# Designing a minibinder for a bacterial transcriptional regulator

An arginine, the first of three consecutive basic residues on a strand, is the landmark of this site, which also spans helices and loops. The target is a transcriptional regulator from Betaproteobacteria.

Target sequence: MNIKAKAKKATKDLSPQAMEEVFARVAEYFNVLSEPSRLRIMYAVCSGEKSVSEVIELCGSSQANVSRHLTALHKAGILLRRKEGTTVFYSIADNATVEMCQTVCAKIAESLH

The binder is a helical minibinder of 93 residues.

Starting sequence: EITLEEIMEMFEEFIELYEKEGPKAEEVKELRDKFIDNMYKLFVKYAEDEDWDFYDEVQEAIFGLDDGSEEALEKAKELFAKYVEKMKELMAQ

The two are predicted to dock like this:
């Protein structure tokens, strides 16, 4: 099922009030993604589950800044968090987010040629 | 290995520097980042999955100091006091 058909199925027969909640939540979701550092971090996690240390290495940022953005992405439901021993790992919560961001990134990258 | 006592000392140093130089000074931001790193490392050693919402709240309060308000300072102190209490509980188990 493609993204367009999936969206129509999911929103079918929602009340106008329920649709307003959907729009509010979608706006919050895009607001979280409106930060370049968060997009960089999300891209680091796209290839598979990463430890905080691995994300720091890939992004070249401080632990505090990486942790701040990982927390924001997790609270938004974009990332999952799990602990193994003394190591914390993050992974993508759903593929739809990854596909959307990759599509937008590809479109923008083409416009820069 | 970082101890809770060392983290408490770092918080005092951080707040003193923050009050002297303000949230925008590079040295304040550097000390904040080092303090948060140590807070995180100790918390990870003892925390369970359900503890992470609490940790996120503490960390957000520390970053909230960037706005420079007295309300942010009071909240950061309050949440760090709760972090200390929580760590004492976790470490005693």
């Amino acid at each position: 099922m493609n993204i367009k058909a999936k969206a129509k199925k999911a929103t079918k027969d929602l009340s106008p009030q329920a649709m307003e909640e959907v729009f509010a939540r979608v706006a919050e979701y895009f607001n979280v993604l409106s930060e370049p550092s968060r997009l960089r971090i999300m891209y680091a996690v796209c290839s598979g589950e990463k430890s905080v240390s691995e994300v720091i290495e890939l992004c070249g940022s401080s632990q505090a800044n990486v942790s701040r953005h990982l927390t924001a992405l997790h609270k938004a439901g974009i990332l999952l968090r799990r602990k193994e021993g003394t190591t914390v790992f993050y992974s993508i919560a759903d593929n739809a987010t990854v596909e959307m961001c990759q599509t937008v990134c590809a479109k923008i990258a083409e416009s820069l040629h | 290995e970082i101890t809770l006592e060392e983290i408490m000392e770092m918080f005092e140093e951080f707040i003193e520097l923050y009050e002297k130089e303000g949230p925008k000074a590079e040295e304040v931001k550097e000390l904040r980042d080092k303090f948060i790193d140590n807070m995180y490392k100790l918390f990870v050693k003892y925390a369970e999955d359900e503890d992470w919402d609490f940790y996120d709240e503490v960390q957000e309060a520390i970053f909230g100091l960037d706005d420079g308000s007295e309300e942010a300072l009071e909240k950061a102190k309050e949440l760090f006091a709760k972090y200390v209490e929580k760590m004492k509980e976790l470490m005693a188990q």

Every structure and binding effect described here is computed, not measured. Each round makes one or more changes to the binder and is judged against the baseline, the best design so far.

## The binder's helices

Problem 1. The starting design has no reliable docked pose, so Y40, in binder helix 2, has no assignable contacts. How does Y40F affect this binder compared with the baseline?

Solution. It probably matches the baseline and is not kept. Removing the hydroxyl leaves the pose unresolved.

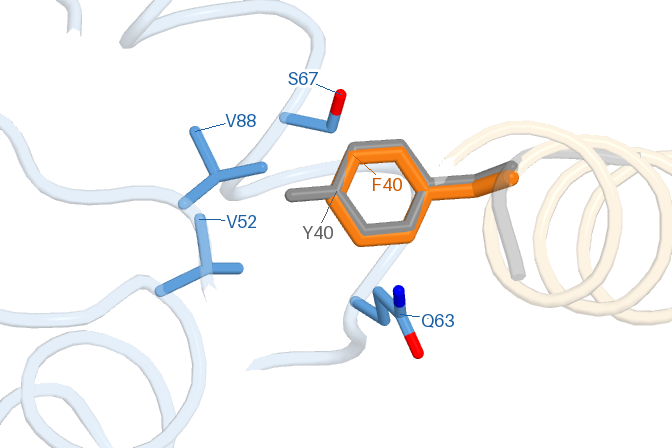
Y40F near target V52, Q63, S67 and V88, with the old side chain gray, the new one orange and target residues blue. These views use one predicted model apiece and draw its polar contacts as dashes; the text goes by what most predictions agree on, which may be fewer bonds.

Problem 2. Binder I36 and V44, in helix 2, also lack defined partners. How would you characterise the impact of I36N+V44T on the bound state?

Solution. The bound state is predicted to be destabilised, and both changes are dropped. Losing hydrophobic surface may matter, but there is still no dependable pose to judge from.

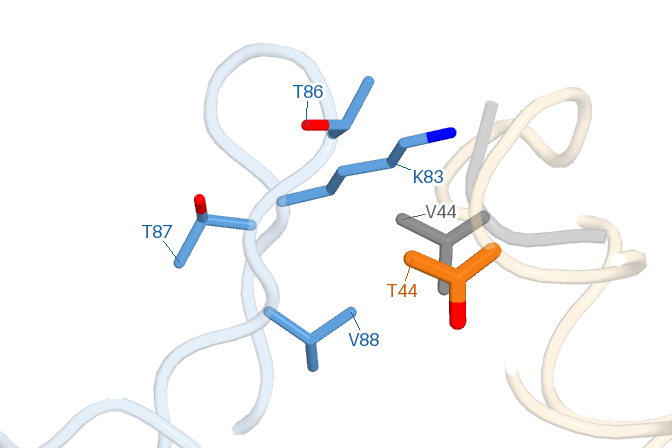
V44T near target K83, T86, T87 and V88.

Problem 3. Binder I7 lies in helix 1, with no established contact. Is I7L predicted to improve on the baseline?

Solution. No, the two come out roughly equal, and I7 stays. Exchanging similar hydrophobic side chains leaves the docking uncertain.

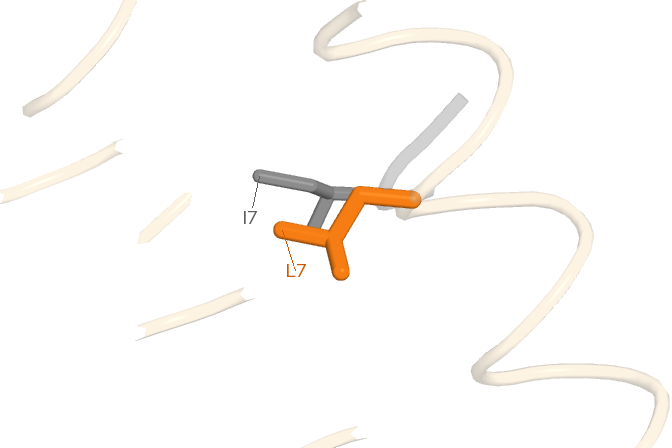
I7L, with no target residue close enough to draw.

Problem 4. Binder F63, in helix 3, has no contacts that can be trusted. Does F63T reduce affinity for the target?

Solution. Yes, predicted affinity seems to decrease, so F63 stays. Threonine offers much less nonpolar surface than phenylalanine, though without a settled pose that explanation is a guess.

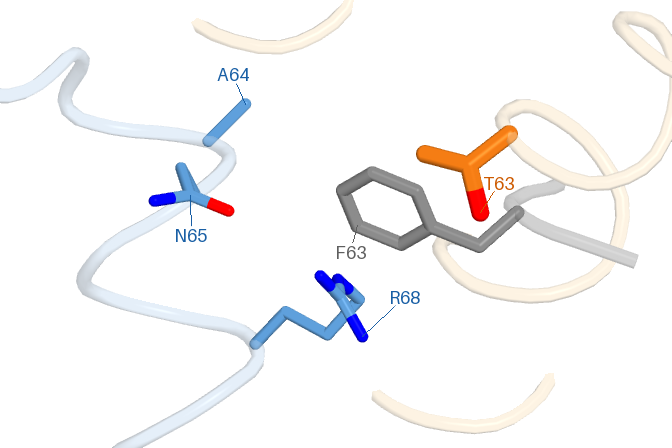
F63T near target A64, N65 and R68.

## Helix 3 and its surroundings

Problem 5. Binder D49 and W52 sit early in helix 3, their partners unknown. Does D49N+W52M represent an improvement in binding?

Solution. Yes, a predicted improvement, and it becomes the baseline. A credible pose emerges, with M52 resting against target R81, K83 and V88, and N49 grazing target K83. Flexible methionine may fit along those long basic side chains better than rigid tryptophan, but the two changes cannot be credited separately.

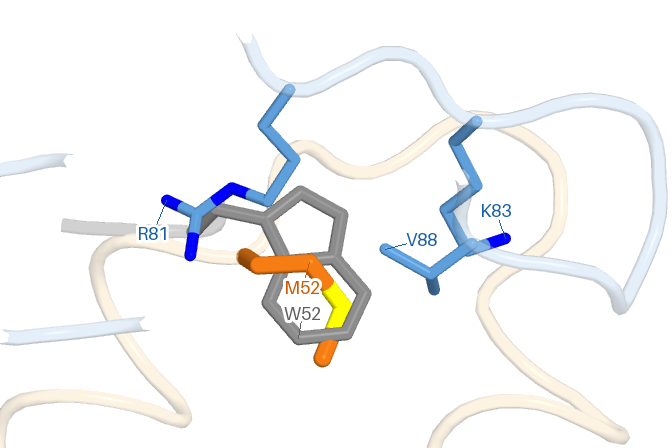
W52M near target R81, K83 and V88.

Problem 6. In helix 3, binder E60 forms a salt bridge with target K75, and F63 lies against target A64 and R68. Is E60K+F63Q a gain-of-affinity pair?

Solution. No, it reduces predicted affinity and is discarded. The pose becomes uncertain again. Placing a lysine opposite a lysine could cause repulsion, and losing the aromatic ring could weaken packing.

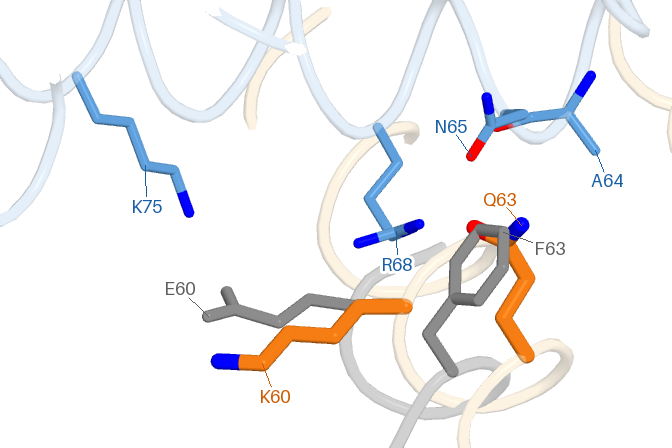
F63Q and E60K near target A64, N65, R68 and K75.

Problem 7. Binder Q59, in helix 3, hydrogen-bonds to target S67, while binder K82, in helix 4, makes no lasting contact. How does Q59F+K82E compare with the baseline?

Solution. It probably underperforms and is not kept. F59 meets target S67 and R68, but the hydrogen bond goes, as does binder E48's contact with target G85. A rigid ring may fit awkwardly here, although an indirect effect of K82E remains possible.

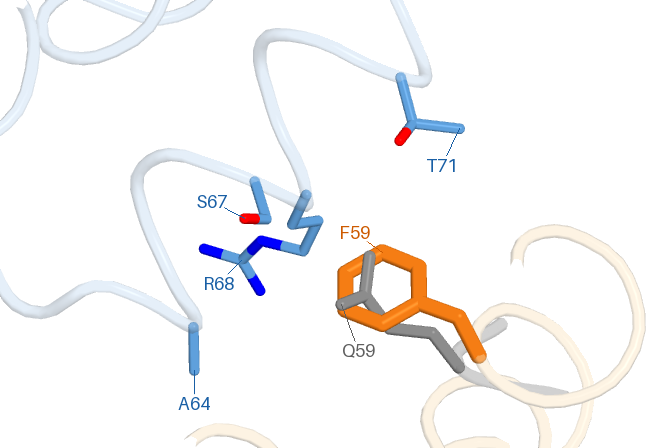
Q59F near target A64, S67, R68 and T71.

Problem 8. Binder K24 occupies a loop and has no persistent target contact. What impact does K24D have on the bound state?

Solution. Its modelled stability is essentially unaltered, so the baseline stands. D24 finds no partner either, which probably explains why charge reversal is tolerated. Elsewhere, binder E48 loses contact with target T86.

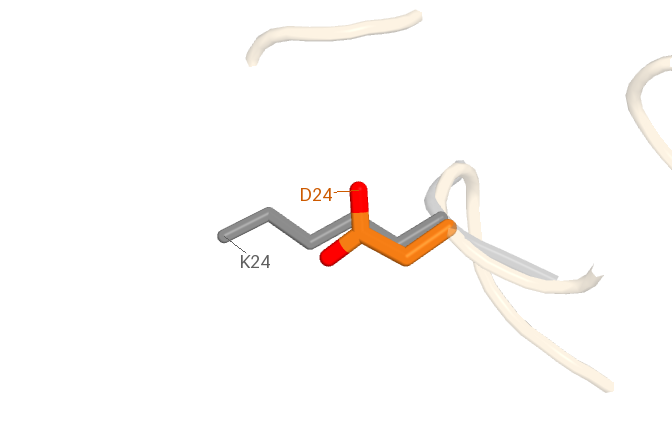
K24D, with no target residue near enough to show.

## The loop between helices 2 and 3, and its flanks

Problem 9. Binder Y40 leans on target Q63, and M52 on target R81, K83 and V88. Is Y40S+M52F predicted to be an improvement?

Solution. No, it is a predicted step backward and is set aside. The binder no longer docks convincingly. Serine may leave a gap where the tyrosine was, or phenylalanine may crowd the space that methionine fits.

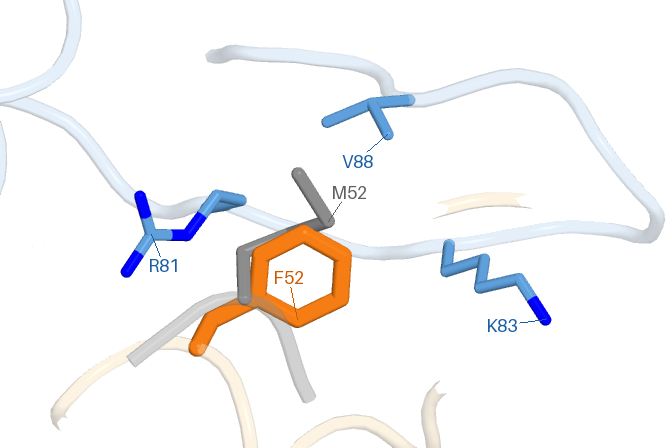
M52F near target R81, K83 and V88.

Problem 10. Binder loop residue E48 makes a backbone hydrogen bond to target K83 and touches target G85 and T86, while K24 has no steady partner. Does K24D+E48N reduce affinity?

Solution. No, predicted affinity seems to increase, and both changes enter the baseline. N48 only brushes target K83, but binder V44 gains packing and a backbone hydrogen bond with that lysine, and N49 bonds to its backbone. Since K24D alone makes little difference, E48N is the likely cause, perhaps by letting its neighbours settle against the strand.

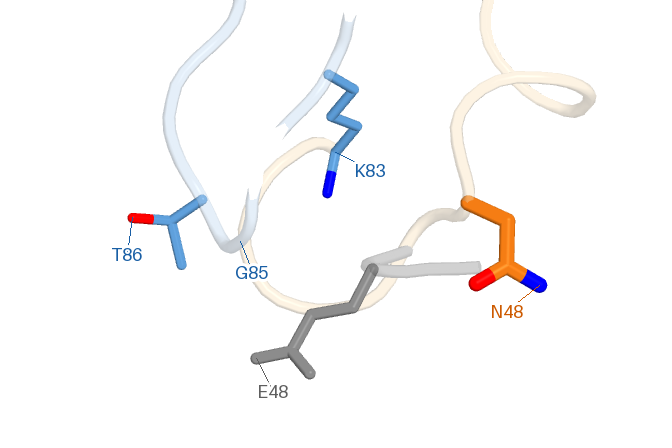
E48N near target K83, G85 and T86.

Problem 11. Binder Y40 contacts target Q63, and M52 now rests on target R81 and K83. Does Y40H+M52Y improve binding?

Solution. No, a large regression is predicted, and the baseline holds. No trustworthy pose remains. An aromatic ring at binder position 52 again accompanies uncertain docking, which suggests a poor fit, but the smaller, more polar histidine at 40 could equally be responsible.

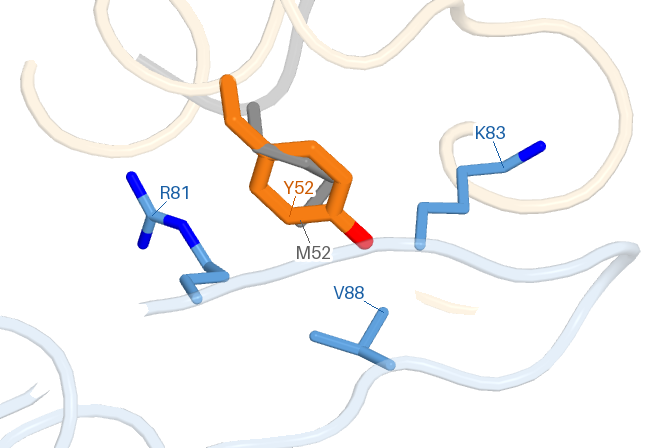
M52Y near target R81, K83 and V88.

## Across the faces of helices 2 and 3

Problem 12. Binder Q59 both touches and hydrogen-bonds to target S67. Is Q59M a gain-of-affinity substitution?

Solution. Yes, computed affinity improves, and M59 joins the baseline. It spreads across target S67, R68 and T71. Binder D33 gains a hydrogen bond to target S62, while binder D66 loses its salt bridge with target R68. A flexible nonpolar chain plausibly covers this helical surface better than glutamine, and may adapt where phenylalanine cannot.

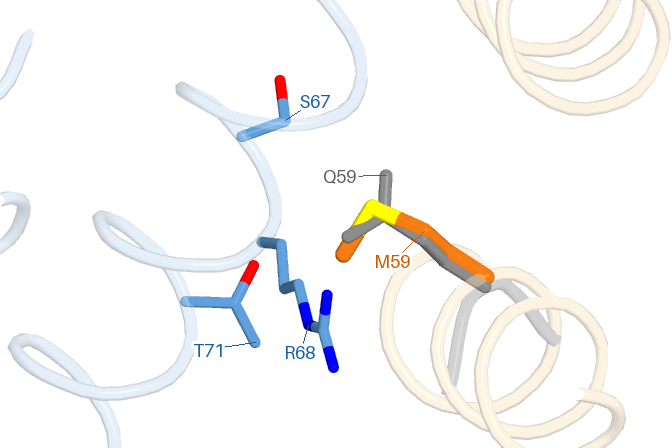
Q59M near target S67, R68 and T71.

Problem 13. Binder Y40 sits against target Q63, and N48 skims target K83. How does Y40H+N48S fare against the baseline?

Solution. It probably underperforms by a wide margin and is dropped. H40 makes only glancing contact with target Q63 and V88, while S48 skims K83 as before. Both variants carrying Y40H fare very poorly, pointing to lost tyrosine packing, though neither isolates it.

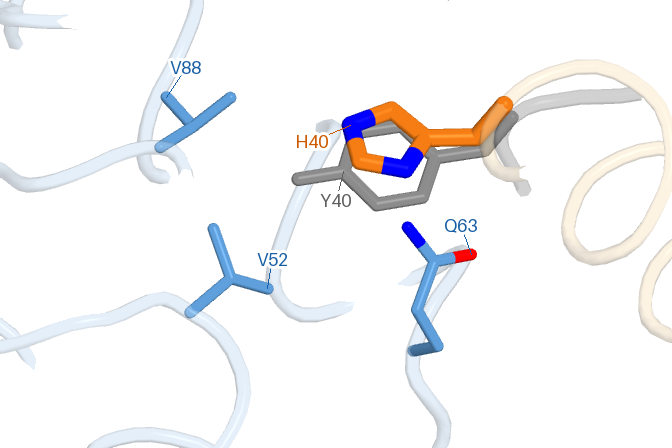
Y40H near target V52, Q63 and V88.

Problem 14. Binder N48 lightly touches target K83, and F63 covers target A64 and R68. How would you characterise the impact of N48L+F63P on the bound state?

Solution. The modelled bound state is strongly destabilised, and neither change is kept. L48 still grazes target K83, but P63 reaches only R68, and binder D33 loses its contacts with target S62 and A64. Proline removes the aromatic ring and may distort helix 3, although leucine in the loop could contribute.

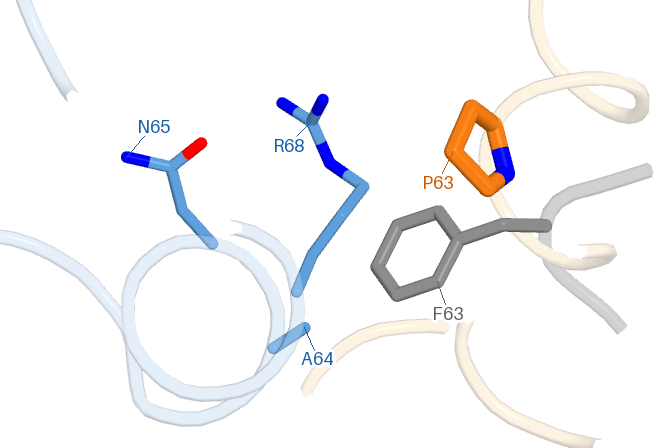
F63P near target A64, N65 and R68.

## Opposite the target's arginines

Problem 15. In helix 3, binder D56 touches and hydrogen-bonds to target T71 and forms a salt bridge with target R81, while D66 scarcely reaches target R68. Is D56E+D66E predicted to improve on the baseline?

Solution. Yes, an improvement is predicted, and both changes carry forward. E56 keeps those contacts and adds a hydrogen bond to target Y90, and E66 forms a salt bridge with target R68. Binder N49 gains hydrogen bonds to target R81 and packing with R82. Glutamate's extra methylene probably supplies useful reach at one or both positions.

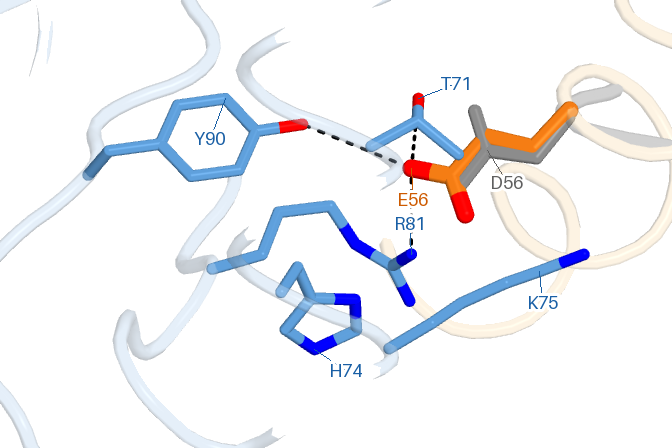
D56E near target T71, H74, K75, R81 and Y90.

Problem 16. Binder V44 nestles against target K83 and T86, with a backbone hydrogen bond to K83, and E56 engages target T71, R81 and Y90. Does V44E+E56D reduce affinity?

Solution. Yes, predicted affinity seems to fall sharply, so the baseline stays. E44 keeps its backbone bond but stops packing against target K83. D56 misses target Y90, and binder N49 loses its hold on target R81 and R82. This reverses several gains from the previous round, suggesting that length matters at 56, though replacing the nonpolar valine may also be costly.

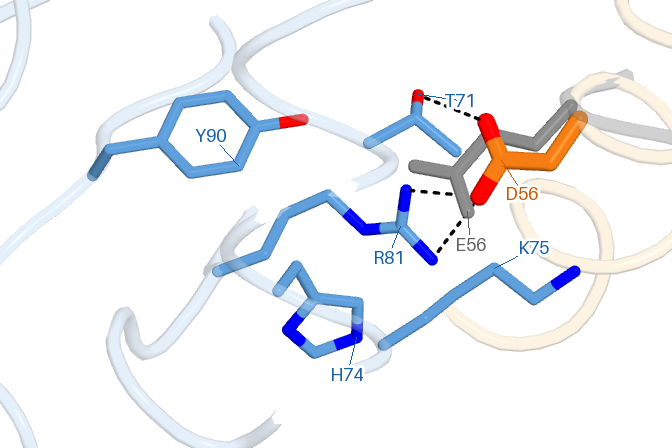
E56D near target T71, H74, K75, R81 and Y90.

Problem 17. Binder N49 hydrogen-bonds to target R81 and the K83 backbone and lies along R82 and K83, while F63 rests on target A64 and R68. Does N49D+F63A improve binding?

Solution. No, the prediction is a large regression, and the pair is rejected. D49 gains a salt bridge with target R81 but loses R82, and A63 hardly meets target R68. Binder E56 picks up target H74, while D33 loses its bond to target S62 and M59 leaves target T71. Lost aromatic packing may outweigh the new contacts, but the share of N49D is unknown.

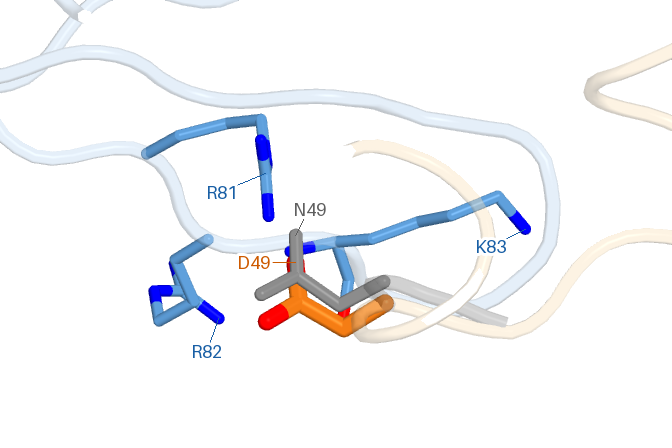
N49D near target R81, R82 and K83.

## The whole interface

The best design comes from round 15 and carries K24D+E48N+D49N+W52M+D56E+Q59M+D66E. It is predicted to bind far better than the start, with a confidently modelled interface.

Final sequence: EITLEEIMEMFEEFIELYEKEGPDAEEVKELRDKFIDNMYKLFVKYANNEDMDFYEEVMEAIFGLEDGSEEALEKAKELFAKYVEKMKELMAQ

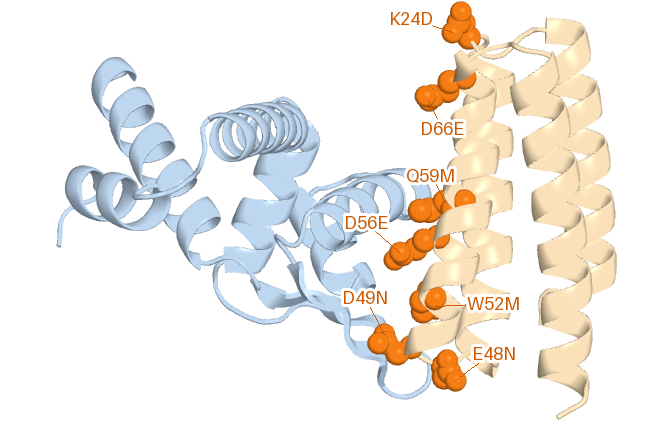
The final complex, with the target pale blue, the binder pale orange and side chains that differ from the start as orange spheres.

Along the target's basic strand, the predictions favor hydrogen bonding and pliable packing. Binder N49 bonds to target R81 and K83, and M52 lies against both. Binder V44 and A47 add backbone bonds to target K83, with asparagine preferred over glutamate at neighbouring binder position 48.

Around the target's helix, they favor substantial nonpolar or aromatic side chains: binder Y40 on target Q63 and V88, I36 on target A64, M59 across target S67, R68 and T71, and F63 on target A64 and R68.

They also favor acids that reach their partners. Binder E56 links target T71, R81 and Y90, and binder D53, E60 and E66 pair with target R81, K75 and R68 respectively. Binder D33 adds a hydrogen bond to target S62.

The predictions argue against replacing binder F63 and, on the evidence of paired changes only, against aromatic rings at 52 or 59, serine or histidine at 40, a shorter acid at 56 and lysine at 60. Extra negative charge is no general remedy for this basic site, since the variants that introduce an acid at 44 or 49 are both predicted to bind far worse.